# Side-chain recognition between a nanobody and a response regulator receiver domain

The target was a response regulator receiver domain-containing protein from Desulfomicrobium.

Target sequence: MAKILIADDSLFQRLVLSKIVKAQQYDFIEAKNGLEALDILRSHKPDLALLDLNMPELSGLEVLEAASQEGLETDIVVITADIQETTRERCFALGARKILSKPPKEQEVLDALNQLISKN

Starting nanobody binder, numbered sequentially along the chain: DVQLQASGGGSVQAGGSLRLSCVASQNTAGLILMGWYRQVPGSQRERVALIVGNLIIYAGSVEGRFTISRDNAKNSIYLQMNNLKPEDSAVYYCRAFLGSFYWGQGTQVTVSS

Predicted structure:
């Protein structure tokens, strides 16, 4: 059973995303700040991460940079309200696999899960 | 529990240098974050410098002047502060994260013009 990290400081956003993940019969683990997210990436090695950029303690960009420098293998999908092209370019340069706009459409989340989670 | 003891504060003239030290009660290689924050009276604590795994992050106001380093054999981190300015005057706190956040006691840095 695939395990999905859901990292967002908003309880409402985590509930929306966890409902989608659970409906796909995946498990999930939540982080409410960037340090918890990084801790989970290291210790649980989830199959995919859904990562907000605006989190306390450590921003999503700082999580991406730390994960890249540590060679953490979890694929990361960014979900952000920030639509600036420079932010998007930086996320991809730091290894993000996809970037979705907030509020994410359910189908966009499902597409990312289907594309990036190994079924083998 | 992680306990942190900060030291090395003091008074210097502008342009001077200080080195802060923070000793942790457990192996620093296992900590997710260690770093330095500072606070002037009436303000919230602000990030100064962090080590997160292999990543080092500086506040823009101190980049190029301050250097954070780690010595895991001594369970310590350091903040080398060069070219100090009066606006660097603050109480400096070290911080760690391992499942929970931990703060050291503050050490006063005072920079006179």
């Amino acid at each position: 059973m695939a395990k999905i990290l859901i990292a967002d400081d908003s309880l409402f956003q985590r509930l929306v995303l966890s409902k989608i993940v659970k409906a796909q019969q995946y498990d999930f683990i939540e982080a409410k700040n960037g340090l918890e997210a990084l801790d989970i990436l290291r210790s649980h090695k989830p199959d995919l991460a859904l990562l907000d950029l605006n989190m306390p303690e450590l921003s999503g960009l700082e999580v991406l940079e730390a994960a890249s420098q540590e060679g953490l293998e979890t694929d990361i999908v960014v979900i952000t309200a920030d639509i600036q092209e420079t932010t998007r370019e930086r996320c991809f340069a730091l290894g993000a696999r996809k970037i979705l706009s907030k509020p994410p459409k359910e189908q966009e989340v499902l597409d990312a899960l289907n594309q990036l989670i190994s079924k083998n | 529990d992680v306990q942190l003891q900060a030291s090395g504060g003091g008074s210097v003239q502008a342009g001077g240098s200080l080195r802060l030290s923070c000793v942790a009660s457990q192996n620093t290689a296992g900590l997710i974050l260690m770093g330095w924050y500072r606070q002037v009276p009436g303000s919230q604590r602000e990030r100064v410098a962090l080590i997160v795994g292999n990543l080092i992050i500086y506040a823009g106001s101190v980049e190029g002047r301050f250097t954070i380093s780690r010595d895991n054999a001594k369970n310590s981190i350091y903040l080398q502060m060069n070219n100090l300015k009066p606006e660097d005057s603050a109480v400096y706190y070290c911080r760690a994260f391992l499942g929970s956040f931990y703060w050291g006691q503050g050490t006063q840095v005072t920079v006179s013009s």

All structures and outcomes here are computed predictions, with no affinity measurements behind them.

## 1. Candidate L33→I, R95→H, F97→W

The binder substitutions L33→I in CDR1 and R95→H and F97→W in CDR3 gave a candidate far inferior by the score to the start, which remained the working design. Binder L33 and F97 had both rested against target L35, while binder R95 formed a salt bridge with target E57. The candidate could not be placed reliably. A shorter, mostly neutral histidine would probably lose that bridge, but the three effects could not be separated.

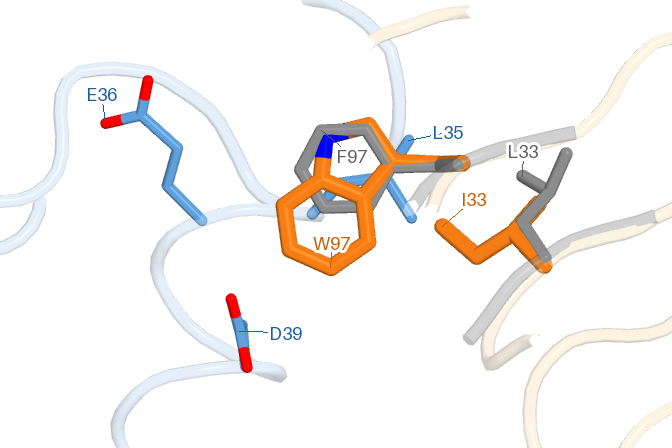
F97→W and L33→I are overlaid on the earlier pose near target L35, E36 and D39, with old side chains gray, new ones orange and target residues blue. Here and below, any dashes link polar atoms that lie close in one sampled model; the discussion ignores those that don't recur across predictions.

## 2. Candidate I32→V

With I32→V alone in CDR1, the candidate was inferior by the score and was set aside. The isoleucine had lain against target helix residues D39 and R42; with valine, the binding mode became uncertain. Even charged side chains offer carbon stems for packing, and valine, one carbon smaller, may have fallen short of them.

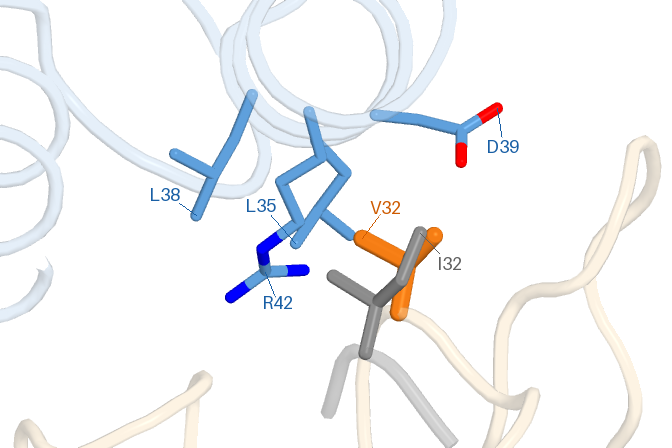
I32→V is shown with target L35, L38, D39 and R42.

## 3. Candidate G53→D

G53→D in CDR2 left the binder far inferior by the score. The glycine had only grazed target R42 and E70, and no dependable pose emerged with aspartate. Although a carboxylate could in principle pair with the arginine, repulsion from the glutamate or the cost of shedding water may have prevailed.

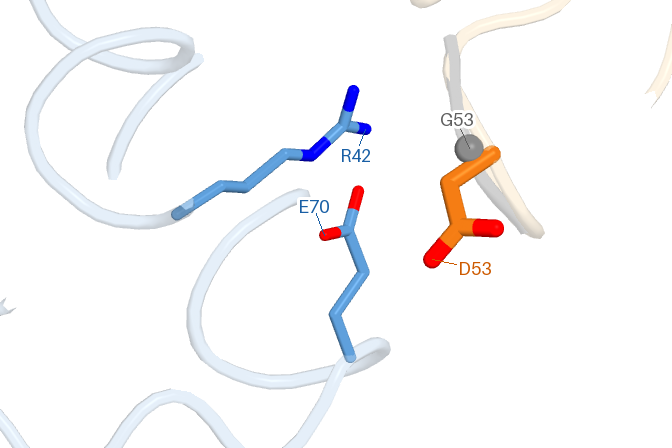
G53→D is overlaid on the earlier pose beside target R42 and E70.

## 4. Candidate L55→R, F97→T

Combining L55→R in CDR2 with F97→T produced a far inferior candidate by the score. Binder L55 had covered target E65, A66 and Q69 along a helix, and binder F97 had met target L35. The new complex was not predicted with confidence. Both substitutions exchanged a hydrophobic side chain for a polar one, so packing may have suffered at either site.

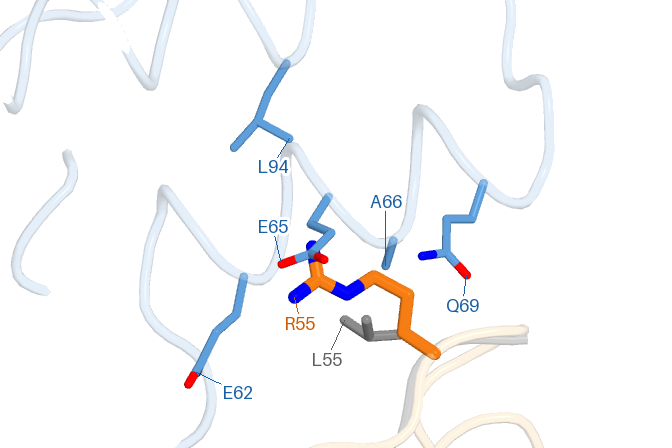
L55→R is overlaid on the earlier pose near target E62, E65, A66 and Q69.

## 5. Candidate L33→V, N54→S, L55→Y

By the score, L33→V with the CDR2 substitutions N54→S and L55→Y was far inferior to the working design. Binder N54 had merely brushed target Q69 and E70, whereas both leucines made packing contacts. No trustworthy arrangement was found. Valine may have withdrawn from target L35, or tyrosine may have fitted poorly over target A66.

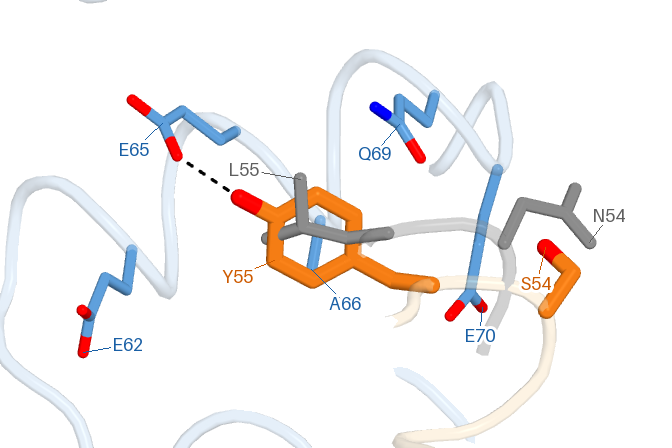
L55→Y and N54→S are shown with target E65, A66, Q69 and E70.

## 6. Candidate G53→K, L55→N

The pair G53→K and L55→N proved far inferior by the score. Its pose was too uncertain to yield contacts. Lysine brought positive charge to a position near target R42 as well as E70, while asparagine replaced the nonpolar cover over target A66 with an amide. Either could have been costly.

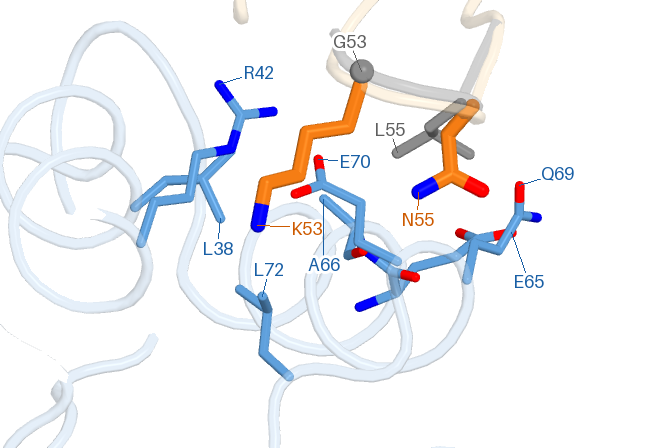
L55→N and G53→K are overlaid on the earlier pose near target R42, E65, A66, Q69 and E70.

## 7. Candidate I32→L, L55→R

When I32→L accompanied L55→R, the result was far inferior by the score, and the start remained the working design. The old contacts, with target D39 and R42 and with target E65, A66 and Q69, gave way to an unresolved pose. Arginine at binder position 55 had now featured in two losing candidates. This suggested that nearby acidic target residues did not compensate for losing leucine, although neither candidate isolated the substitution.

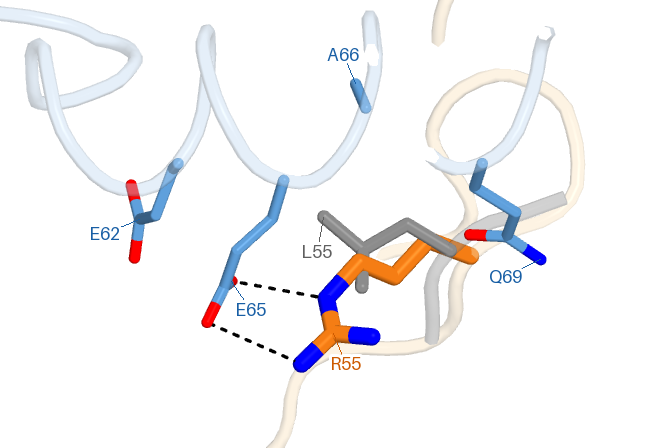
L55→R is shown with target E62, E65, A66 and Q69.

## 8. Candidate V52→M, L55→V, F97→M

V52→M in CDR2, together with L55→V and F97→M, was far inferior by the score. Binder V52 had sat against target loop residue L58, and the other two residues against the target's helices. The candidate had no reliable placement. Since all three replacements were hydrophobic, shape and reach probably mattered as well as nonpolar character.

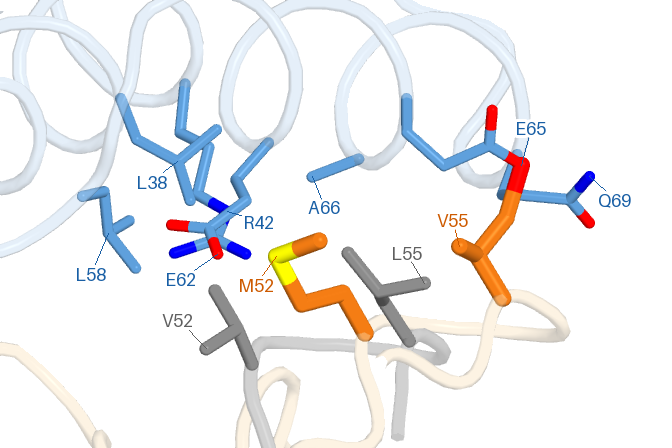
V52→M and L55→V are shown with target L58, E62, E65, A66 and Q69.

## 9. Candidate I32→K, N54→S, F97→Y

A candidate carrying I32→K, N54→S and F97→Y came out inferior by the score and was not kept. Binder S54 gained a hydrogen bond to target Q69, and binder Y97 preserved the ring's contact with target L35. Binder K32, however, made no persistent contact, even though isoleucine had reached target D39 and R42. That lost packing was the likeliest cost, and no salt bridge to the aspartate replaced it.

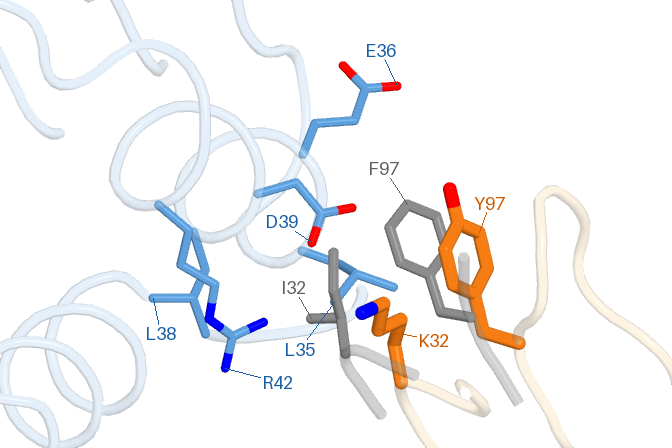
I32→K and F97→Y are shown with target L35, E36, L38, D39 and R42.

## 10. Candidate G53→A, R95→Y, F101→R

G53→A with the CDR3 substitutions R95→Y and F101→R yielded a binder far inferior by the score. Binder R95 had paired with target E57, and binder F101 had lain against target L35 and E57. The candidate's orientation was left in doubt. Exchanging the positions of a positive charge and an aromatic ring may have disrupted both interactions, though the alanine's share was unknown.

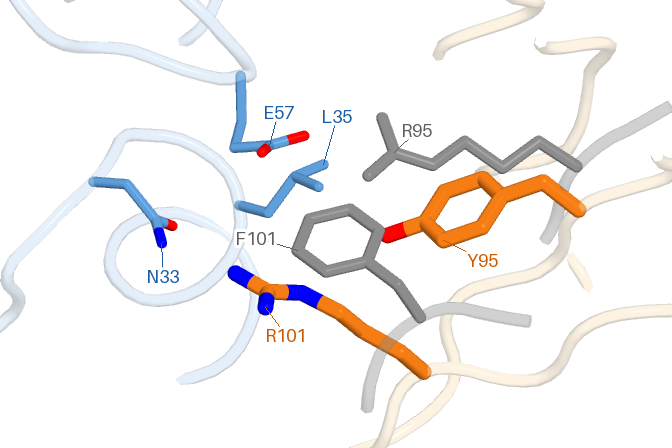
F101→R and R95→Y are shown with target N33, L35 and E57.

## 11. Candidate L33→M

The single substitution L33→M was far superior by the score and became the working design. Methionine contacted target L35 just as leucine had, and binder F97 gained a contact with target E36. The longer, unbranched side chain may have adapted better to the target leucine and let the neighbouring ring settle. The modest change in contacts did not fully explain so large a gain.

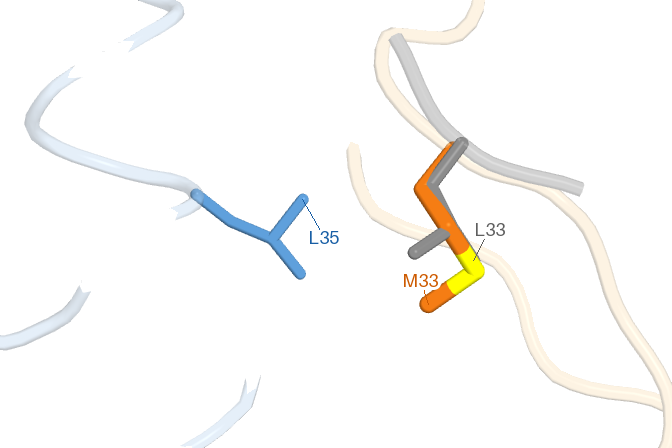
L33→M is shown with target L35.

## 12. Candidate I32→L, L98→S

Adding I32→L and the CDR3 substitution L98→S made a candidate superior by the score, and both were carried forward. Binder L32 retained target D39 and R42 and also reached target L35 and L38, while binder F97 picked up target D39. Binder position 98 had no lasting contact before or after.

Leucine branches farther from the backbone than isoleucine, which plausibly spread it across more of the helix, although an indirect contribution from the serine remained possible. I32→L had also appeared in candidate 7, but there with L55→R and without L33→M.

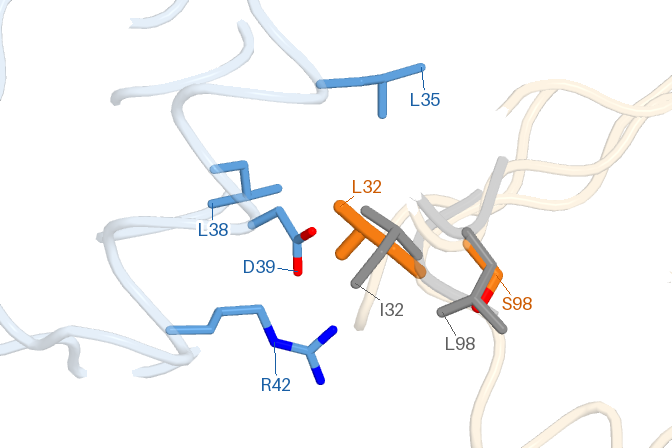
I32→L and L98→S are shown with target L35, L38, D39 and R42.

## 13. Candidate G30→D, G53→V, F97→Y

G30→D in CDR1, G53→V and F97→Y were together superior by the score, and all three entered the working design. Binder V53 leaned against target R42, where glycine had only skimmed target E70. Binder Y97 kept target L35 and D39 but lost E36, and binder position 30 still made no stable contact. A small nonpolar group meeting the arginine was a plausible source of the gain, but no substitution could be credited alone.

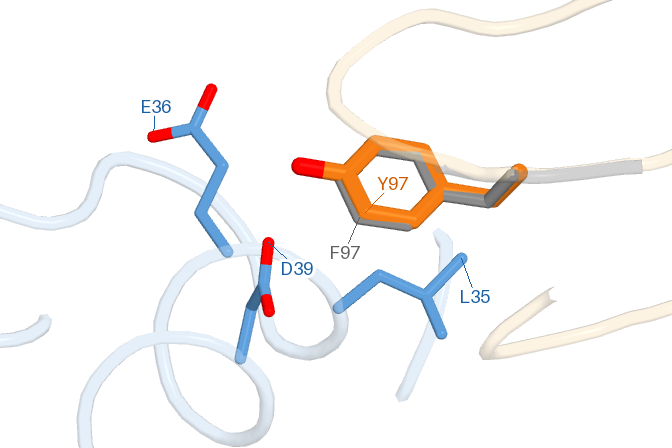
F97→Y is shown with target L35, E36 and D39.

## 14. Candidate V53→D, N54→Y, Y97→N

The substitutions V53→D, N54→Y and Y97→N rendered the candidate far inferior by the score. Binder V53 had met target R42, binder N54 had just reached target Q69, and binder Y97 had spanned target L35 and D39. No convincing pose survived. Aspartate at binder position 53 had already been unfavourable by itself, and removing the ring at 97 may have added to the damage.

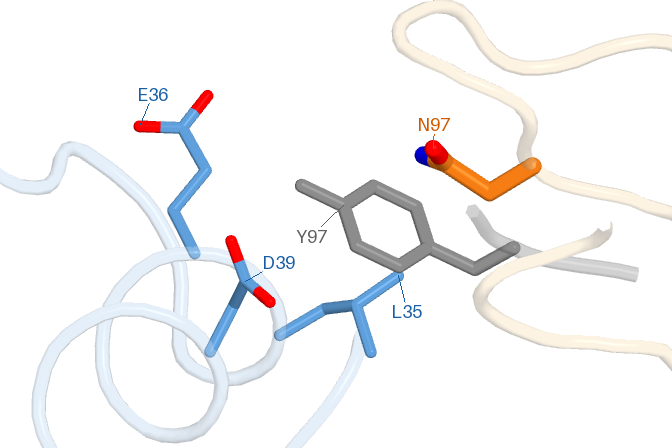
Y97→N is shown with target L35, E36 and D39.

## 15. Candidate I57→H

I57→H in CDR2 was far inferior by the score, so the isoleucine stayed. Histidine maintained the packing against target E62 and added hydrogen bonds to target E62 and E65, while binder V52 gained a contact with target L35. These contacts did not explain the loss. Possibly the new bonds failed to repay the cost of stripping water from the polar groups.

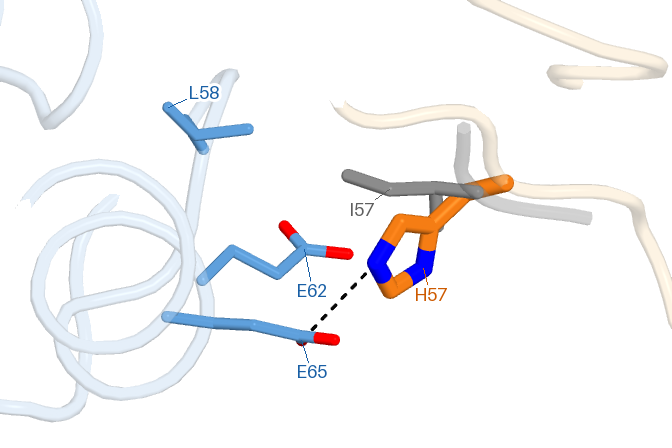
I57→H is shown with target L58, E62 and E65.

## 16. Candidate I57→L

With I57→L, the candidate was about level by the score, and the working design was unchanged. Leucine rested against target E62 as isoleucine had. The site appeared to accept either branching pattern in an aliphatic side chain of this size.

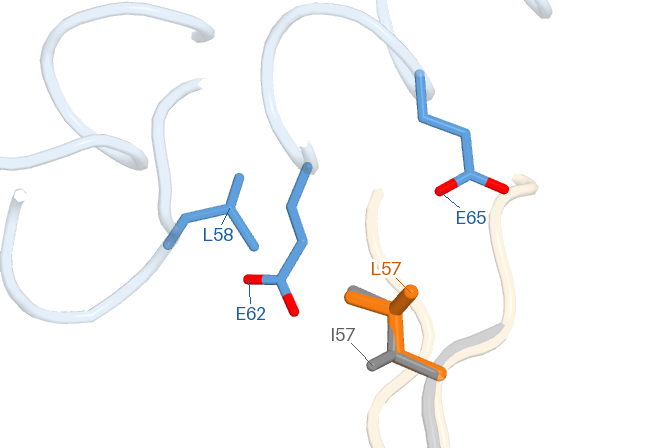
I57→L is shown with target L58, E62 and E65.

## The resulting design and what the target favours

Candidate 13 was the best overall, far superior to the start by the score and with a confidently predicted interface. It carried G30→D, I32→L, L33→M, G53→V, F97→Y and L98→S.

Final binder sequence: DVQLQASGGGSVQAGGSLRLSCVASQNTADLLMMGWYRQVPGSQRERVALIVVNLIIYAGSVEGRFTISRDNAKNSIYLQMNNLKPEDSAVYYCRAYSGSFYWGQGTQVTVSS

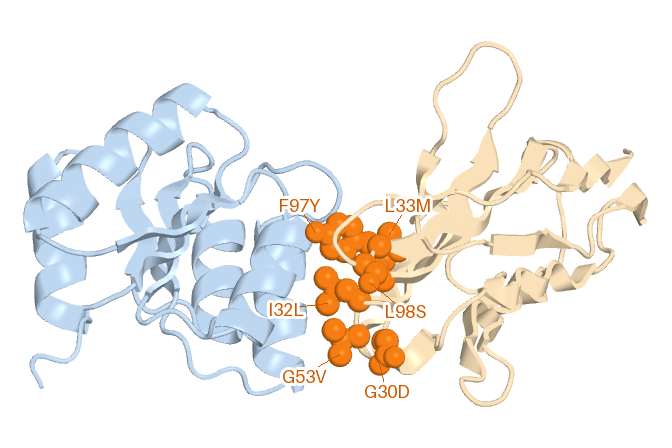
The final complex is shown with the target pale blue, the binder pale orange and the side chains that differ from the start as orange spheres.

The predictions favoured well-fitted hydrophobic side chains on the target helix bearing L35, L38, D39 and R42. Binder L32 spanned all four, binder V53 met target R42, and binder M33, Y97 and F101 gathered around target L35. Methionine at 33 was the only isolated improvement, and every retained design had an aromatic ring at 97.

On the other side of the site, the models favoured aliphatic residues: binder V52 against target L58, isoleucine or leucine at binder position 57 against target E62, and binder L55 against target E65 and A66, with a backbone hydrogen bond to target Q69. Two salt bridges completed the interface, from binder R95 to target E57 and from binder framework residue R47 to target E62. Binder R47, which was never varied, also hydrogen-bonded to the backbone of target E57.

The predictions argued most directly against valine at binder position 32, aspartate at 53 and histidine at 57. Every candidate that replaced binder L55 or R95 also lost, though always with other substitutions present. Despite the target's many charged residues, the computed preference was to preserve the existing salt bridges and refine nonpolar fit, rather than trade packing residues for polar ones.